# Reading a minibinder interface on a TsaA-like domain

A proline in a loop of the target, a TsaA-like domain-containing protein, meets side chains from two different strands of an 84-residue minibinder. Around it lies a small nonpolar patch, bordered by acidic and basic residues. Nothing here is measured in a laboratory: both the structures and the effects of each change are computed.

Target sequence: MTDHSFEIDPIGVVRTPFERPADTPKQGVNEATEGEVVLSREYEPGLEGLTSGDSIDVLWLADDADRSTLRVRDGERGVFSTRSPHRPNPICRTTCRVRAVDGTRLAVTGVDMLDESPVVDLKAPMR

Starting binder sequence: KSVMVKEYELASVKDKQILKRRVRRRFRKEIDRGDLLPHITQRKIPGGDAVIVRVKVQAAAEELEEIFRQIEELVREVRAESAQ

A model of the two together, with the target as the first chain:
Amino acid sequence: MTDHSFEIDPIGVVRTPFERPADTPKQGVNEATEGEVVLSREYEPGLEGLTSGDSIDVLWLADDADRSTLRVRDGERGVFSTRSPHRPNPICRTTCRVRAVDGTRLAVTGVDMLDESPVVDLKAPMR
Amino acid sequence: KSVMVKEYELASVKDKQILKRRVRRRFRKEIDRGDLLPHITQRKIPGGDAVIVRVKVQAAAEELEEIFRQIEELVREVRAESAQ
Repeated sequence: MTDHSFEIDPIGVVRTPFERPADTPKQGVNEATEGEVVLSREYEPGLEGLTSGDSIDVLWLADDADRSTLRVRDGERGVFSTRSPHRPNPICRTTCRVRAVDGTRLAVTGVDMLDESPVVDLKAPMR
Repeated sequence: KSVMVKEYELASVKDKQILKRRVRRRFRKEIDRGDLLPHITQRKIPGGDAVIVRVKVQAAAEELEEIFRQIEELVREVRAESAQ
């Protein structure tokens, strides 16, 4: 079988105070909640240019998502019109505020994901 | 840095979550230093609760054998506790 697929490898993990799904915020991000993005060492150069006060989009995986889901809200909405983590590729976006950059660690506020969720990308926000 | 992937059958998603937590705790210092990055996912086995757990580790090539020896100890512990 020829494999033309592209595998996304995580670049790090988040550290948050949310150990269980029930602990995560249901609505809206509390902009003050402290957390950290910890990158694998090989990605440390990618943090160059980030400074305290910057906003950053953290792209992370909801590893426990039901990836077979295409409809939510009892079938009333297609998943792509929502932010449900239950979707074919459970890529989630949380916009955080950078508080400090120290080696492979990015101290942030505004986290809403489960502790140790895999991070697949960091990106400057559109705005 | 290198990648090693191994797969293990566990009785349930609950057992996968236990394994994930134990792996992350066992290697917390290495993860926090950026020296080790685990990614643990599952897929269902049709017909029951059992899952195939895919354990991917990014770490220095010379450390991967020992890391997986320790992970496999944790897998055995989880399996033994599940059978009780």

The binder faces the target with its first helix, the loop after it, its second and third strands, and its N-terminus. Each variant is made from the baseline, the best design so far, and compared with it.

## Q17G, G34Q and Q58T

Binder Gln17, in the first helix, hydrogen-bonds to target Asp64. The binder's loop residue Gly34 pairs backbone to backbone with target Arg41, and its third-strand Gln58 bonds to the backbone of that proline, target Pro10. Under Q17G, G34Q and Q58T, predicted affinity moves sharply downward. The model finds no reliable placement for the binder. Glycine may loosen the helix, or glutamine may strain the loop, but the effects cannot be separated.

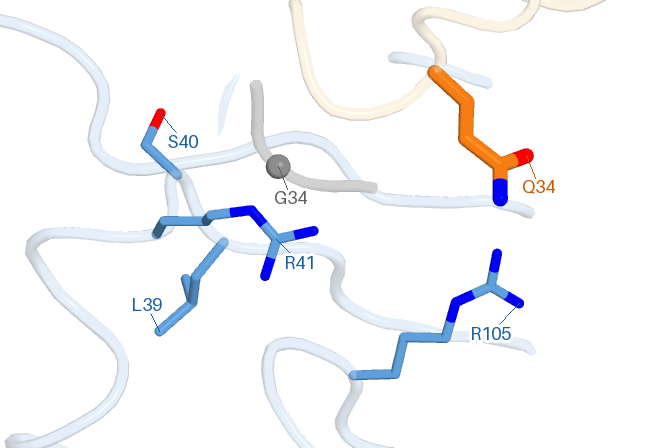
G34Q laid onto the baseline pose, with the old residue in gray, the new in orange, and target Leu39, Ser40, Arg41 and Arg105 in blue. Only one of the repeated predictions is pictured each time, with dashes for its possible hydrogen bonds; the description keeps to bonds found in a majority of the models.

## D35S

Binder Asp35, in the same loop, forms a salt bridge with target Arg41. The predicted change in binding for D35S is essentially nil. Serine makes no lasting contact, while binder Arg28 now rests against target Arg15 and pairs with Glu116. The lost bridge may be worth little, or may be compensated. The starting design remains the baseline.

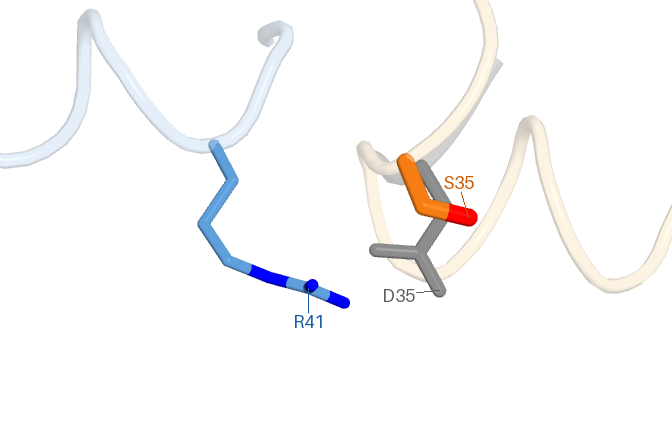
D35S beside target Arg41.

## K1G, I31Q and R33W

The binder's N-terminal Lys1 lies against target Glu42 in a salt bridge. In the first helix, binder Ile31 grazes target Val13 and Val38, and binder Arg33 bonds through its backbone to target Arg41. With K1G, I31Q and R33W, the binder is expected to bind far less tightly. No dependable pose emerges, so contacts cannot tell us which change is responsible.

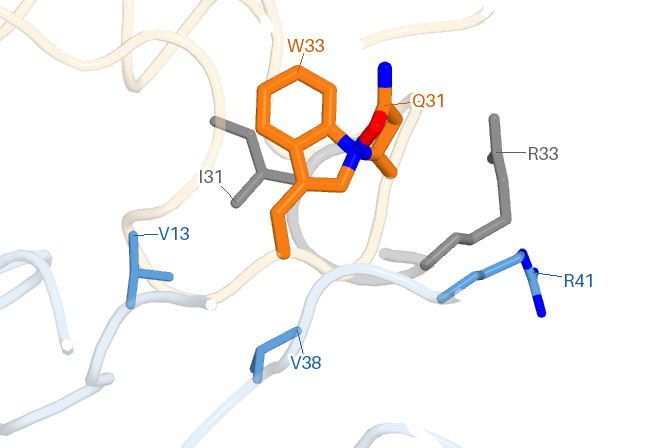
R33W and I31Q laid onto the baseline pose, near target Val13, Val38 and Arg41.

## Q17H, H39L and Q42R

Binder Gln17 bonds to target Asp64. On the binder's second strand, His39 sits against target Pro10 and Pro118 and hydrogen-bonds to Asp63, which binder Gln42 only brushes. Modelled affinity following Q17H, H39L and Q42R turns out about unchanged.

His17 keeps the bond to Asp64, Leu39 touches both prolines and target Leu61, and Arg42 bonds to the backbone of target Asp64 and Ala65. New contacts need not add up to a net gain, and these changes are not kept.

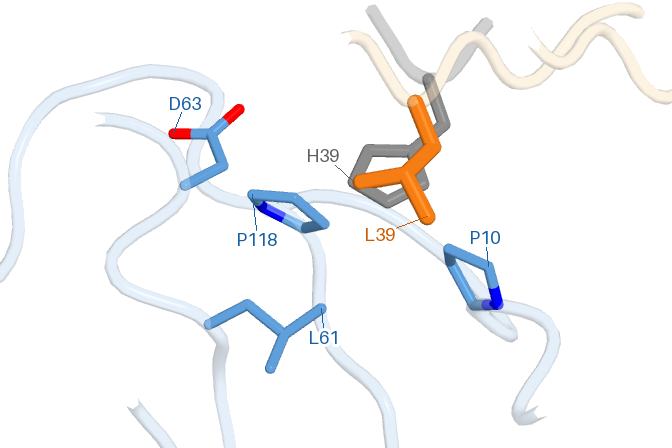
H39L among target Pro10, Leu61, Asp63 and Pro118.

## L37R

Binder Leu37, on the second strand, lies across target Pro10, Ile11 and Gly12. The binder with L37R is predicted to underperform the baseline by a wide margin. It can no longer be placed with confidence. A likely reason is that this close, uncharged contact would strip water from arginine without satisfying its charge.

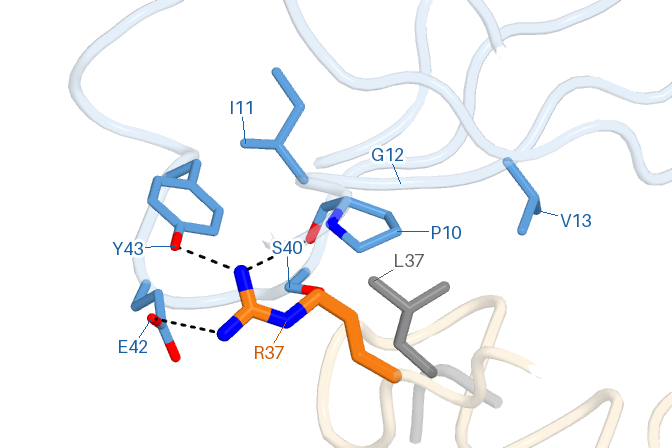
L37R with target Pro10, Ile11, Gly12 and their neighbors.

## Q58L

Binder Gln58 reaches from the third strand to hydrogen-bond with the backbone of target Pro10. Under Q58L, computed affinity hardly moves. Leucine only skims target Ser40, Glu42 and Tyr43, and binder Arg28 gains a salt bridge to target Glu116. The hydrogen bond appears dispensable, and the baseline stays.

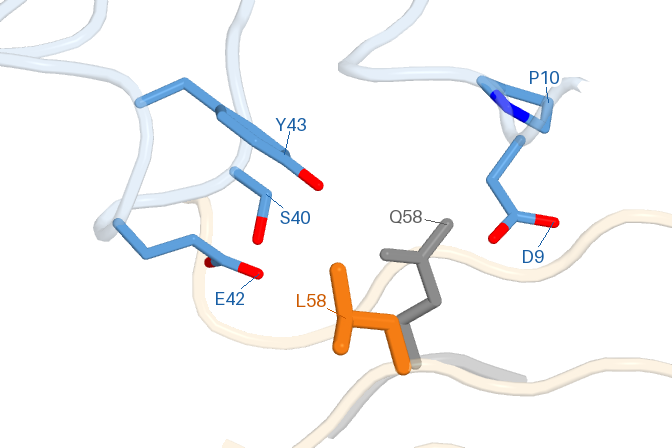
Q58L near target Asp9, Pro10, Ser40, Glu42 and Tyr43.

## R24F

Binder Arg24, in the first helix, lies along target Glu116, pairs with its charge and bonds to its backbone. The predicted change in binding for R24F is a large increase.

Phenylalanine still touches Glu116 and also covers target Val13. Binder Lys20 gives up its salt bridge with target Asp64 and takes over the bond to the Glu116 backbone. Burying a nonpolar ring against valine probably pays better than a salt bridge that competes with water. R24F enters the baseline.

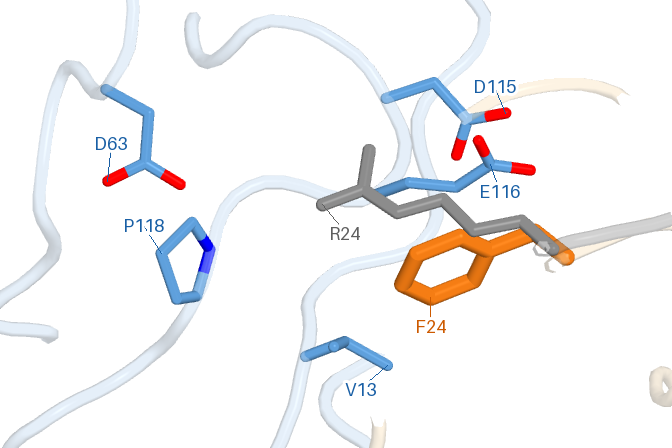
R24F with target Val13, Asp63, Asp115, Glu116 and Pro118.

## K1G

Binder Lys1 still leans on target Glu42 and pairs with its charge. With K1G alone, the binder is expected to bind about as tightly. Glycine bonds to Glu42 through its backbone, while binder Lys20 lets go of target Glu116. The change is not kept, but it suggests that the earlier loss with K1G owes more to I31Q or R33W, although the baseline differs.

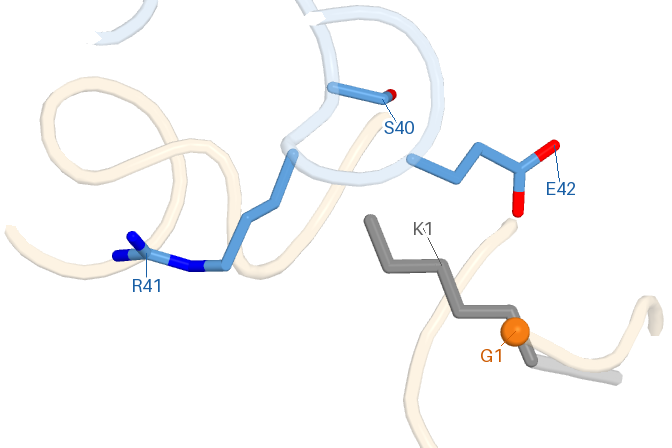
K1G beside target Ser40, Arg41 and Glu42.

## F24Y

Binder Phe24 rests on target Val13 and Glu116, and tyrosine adds a hydroxyl to its ring. Predicted affinity following F24Y turns out lower. Tyrosine touches the same residues, so the contacts do not explain the drop. Perhaps the hydroxyl is partly buried without a partner. Phe24 stays.

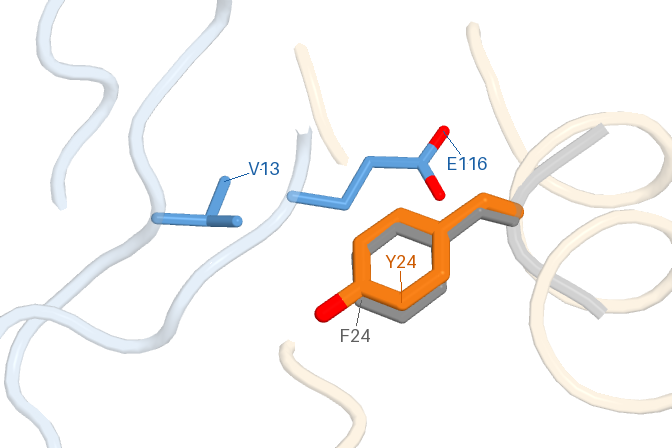
F24Y against target Val13 and Glu116.

## K1H, F24N and L37F

Binder Lys1 pairs with target Glu42, binder Phe24 covers target Val13 and Glu116, and binder Leu37 spans target Pro10 to Gly12. The binder with K1H, F24N and L37F falls far short of the baseline in predicted affinity.

His1 still engages Glu42. Asn24 hydrogen-bonds to Glu116 but leaves Val13, and Phe37 shifts to Gly12 and Val13, away from Pro10 and Ile11. Losing the ring at position 24 is a plausible cause, though the other changes may contribute.

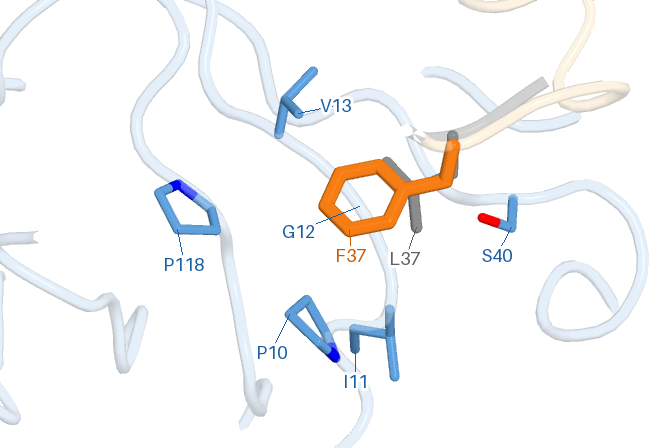
L37F with target Pro10, Ile11, Gly12, Val13, Ser40 and Pro118.

## K1D

This change reverses the charge of binder Lys1, the salt-bridge partner of target Glu42. Under K1D, modelled affinity stays about level. Aspartate now sits near a like charge, apparently at little cost, perhaps because a chain end is mobile and screened by water. The baseline keeps Lys1.

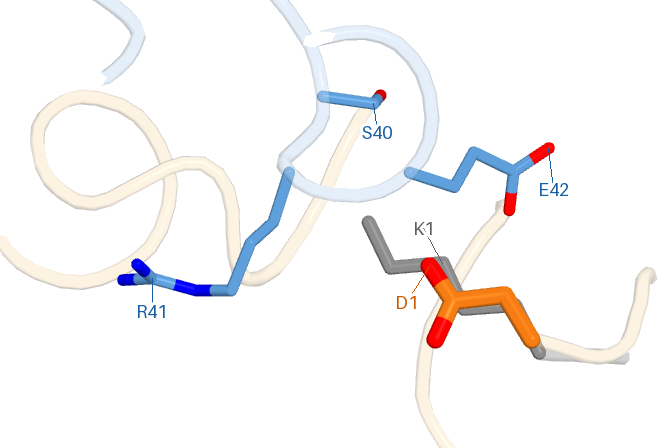
K1D near target Ser40, Arg41 and Glu42.

## Q17R

Binder Gln17 offers target Asp64 a hydrogen bond from the first helix. For Q17R, the computed change in binding is negligible. Arginine forms a salt bridge with Asp64, but the attraction may only repay the cost of drawing both charges out of water. The change is set aside.

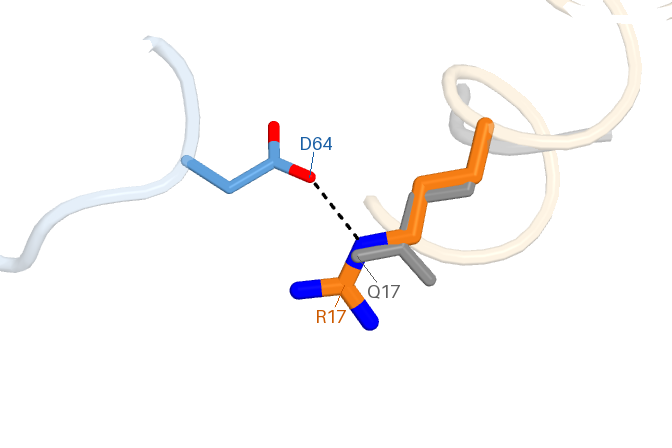
Q17R beside target Asp64.

## R33D

Binder Arg33, at the end of the first helix, bonds through its backbone to target Arg41, with their positive charges close together. With R33D, the binder is expected to hold on about as tightly. The backbone bond persists, the like-charge pairing disappears, and binder Arg28 bridges to target Glu116. Charge seems to matter little here, and Arg33 stays.

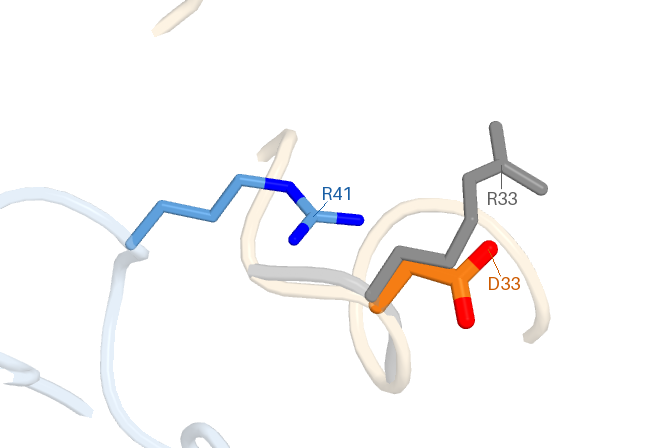
R33D beside target Arg41.

## H39F

On the second strand, binder His39 touches target Pro10 and Pro118 and hydrogen-bonds to Asp63. Predicted affinity following H39F turns out higher.

Phenylalanine keeps both prolines and reaches target Leu61. Binder Lys16 now engages Asp63, while binder Gln58 loses its bond to Pro10. A large nonpolar ring probably fills this patch well. Leucine also reaches Leu61, with no net gain in its combined variant, so ring size and shape may matter too. H39F joins R24F in the baseline.

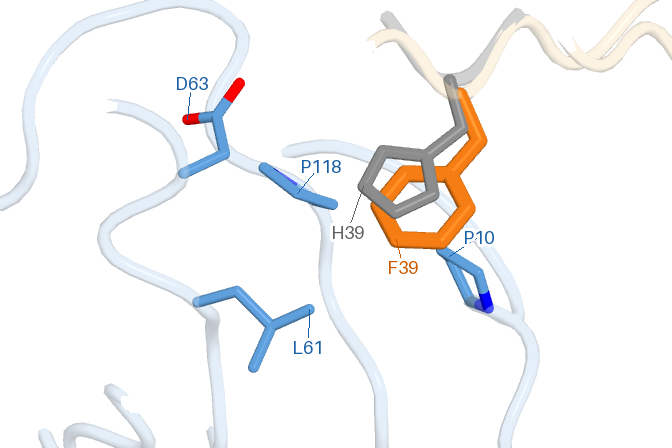
H39F among target Pro10, Leu61, Asp63 and Pro118.

## K1G, D32E and Q42Y

In this baseline, binder Lys1 pairs with target Glu42, the binder's helical Asp32 rests against target Arg105, and its second-strand Gln42 bonds to the backbone of target Asp63. The binder with K1G, D32E and Q42Y is predicted to roughly match the baseline.

Gly1 bonds to Glu42 through its backbone, Glu32 bridges to target Arg15, and Tyr42 lies on target Asp64 while bonding to the Ala65 backbone. These exchanges may each be neutral or may cancel. None is carried forward from this variant.

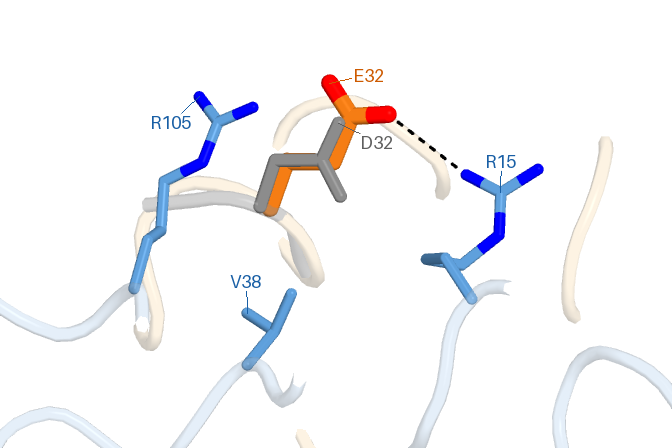
D32E near target Arg15, Val38 and Arg105.

## F39V

Binder Phe39 spans target Pro10, Leu61 and Pro118. Under F39V, predicted affinity moves downward. Valine touches the prolines but misses Leu61, which suggests that a side chain here needs bulk as well as nonpolar character. Phe39 stays.

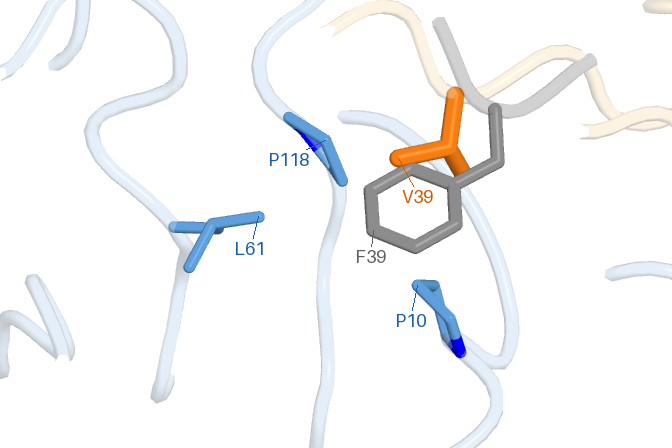
F39V with target Pro10, Leu61 and Pro118.

## Q17I, Q42Y and A59G

Binder Gln17 touches and hydrogen-bonds to target Asp64, and binder Gln42 bonds to the backbone of target Asp63. Ala59, on the binder's third strand, has no consistent target contact. The predicted change in binding for Q17I, Q42Y and A59G is an increase.

Ile17 and Tyr42 both lie against Asp64, and the tyrosine bonds to the backbone of target Asp64 and Ala65. Gly59 remains out of contact, and binder Arg28 bridges to target Glu116. A closer fit around this target loop may explain the gain. However, Q42Y also appears in a neutral variant, and no single change can take the credit. All three enter the baseline.

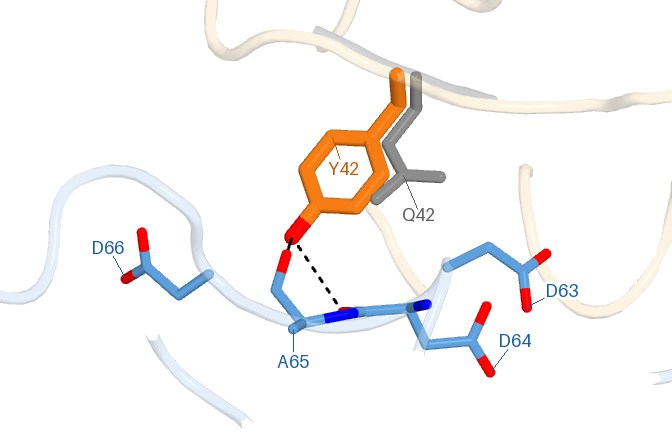
Q42Y along target Asp63, Asp64, Ala65 and Asp66.

## D35L

The binder's loop residue Asp35 pairs with the charge of target Arg41. With D35L, the binder is expected to bind about as tightly as before. Leucine leans against Arg41 instead. As with serine, removing this salt bridge seems to cost little, and the baseline is retained.

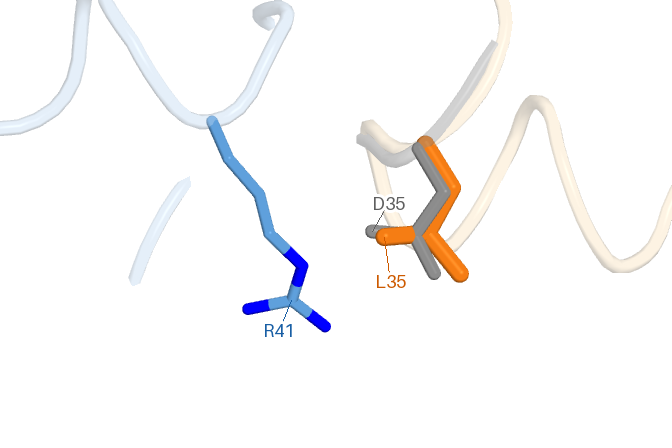
D35L beside target Arg41.

## The resulting design

The best design carries Q17I, R24F, H39F, Q42Y and A59G. It is predicted to bind far better than the start, and its interface is modelled with confidence.

Final binder sequence: KSVMVKEYELASVKDKIILKRRVFRRFRKEIDRGDLLPFITYRKIPGGDAVIVRVKVQGAAEELEEIFRQIEELVREVRAESAQ

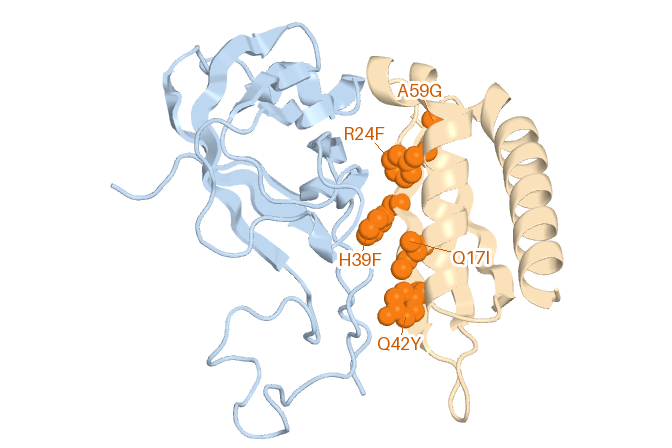
The whole final complex, with the target in pale blue, the binder in pale orange, and side chains that differ from the start as orange spheres.

## What this target wants from a binder

The predictions favor nonpolar side chains at three binder positions: phenylalanine at 24 over target Val13 and Glu116, leucine at 37 across target Pro10 to Gly12, and phenylalanine at 39 against target Pro10, Leu61 and Pro118. They also favor binder Ile17 and Tyr42 around target Asp64, though only as a set with Gly59.

The surrounding polar contacts look more forgiving. Single changes at binder positions 1, 33, 35 and 58 leave predicted binding about the same, as does adding a salt bridge at 17.

The predictions argue against arginine at 37, a hydroxyl or charged side chain at 24, and a residue as small as valine at 39. Changes to binder Gly34 and Ile31 also call for caution, since each appears only in a combination that loses a reliable pose. Overall, the models reward a close fit over the nonpolar patch more than extra charge pairs around it.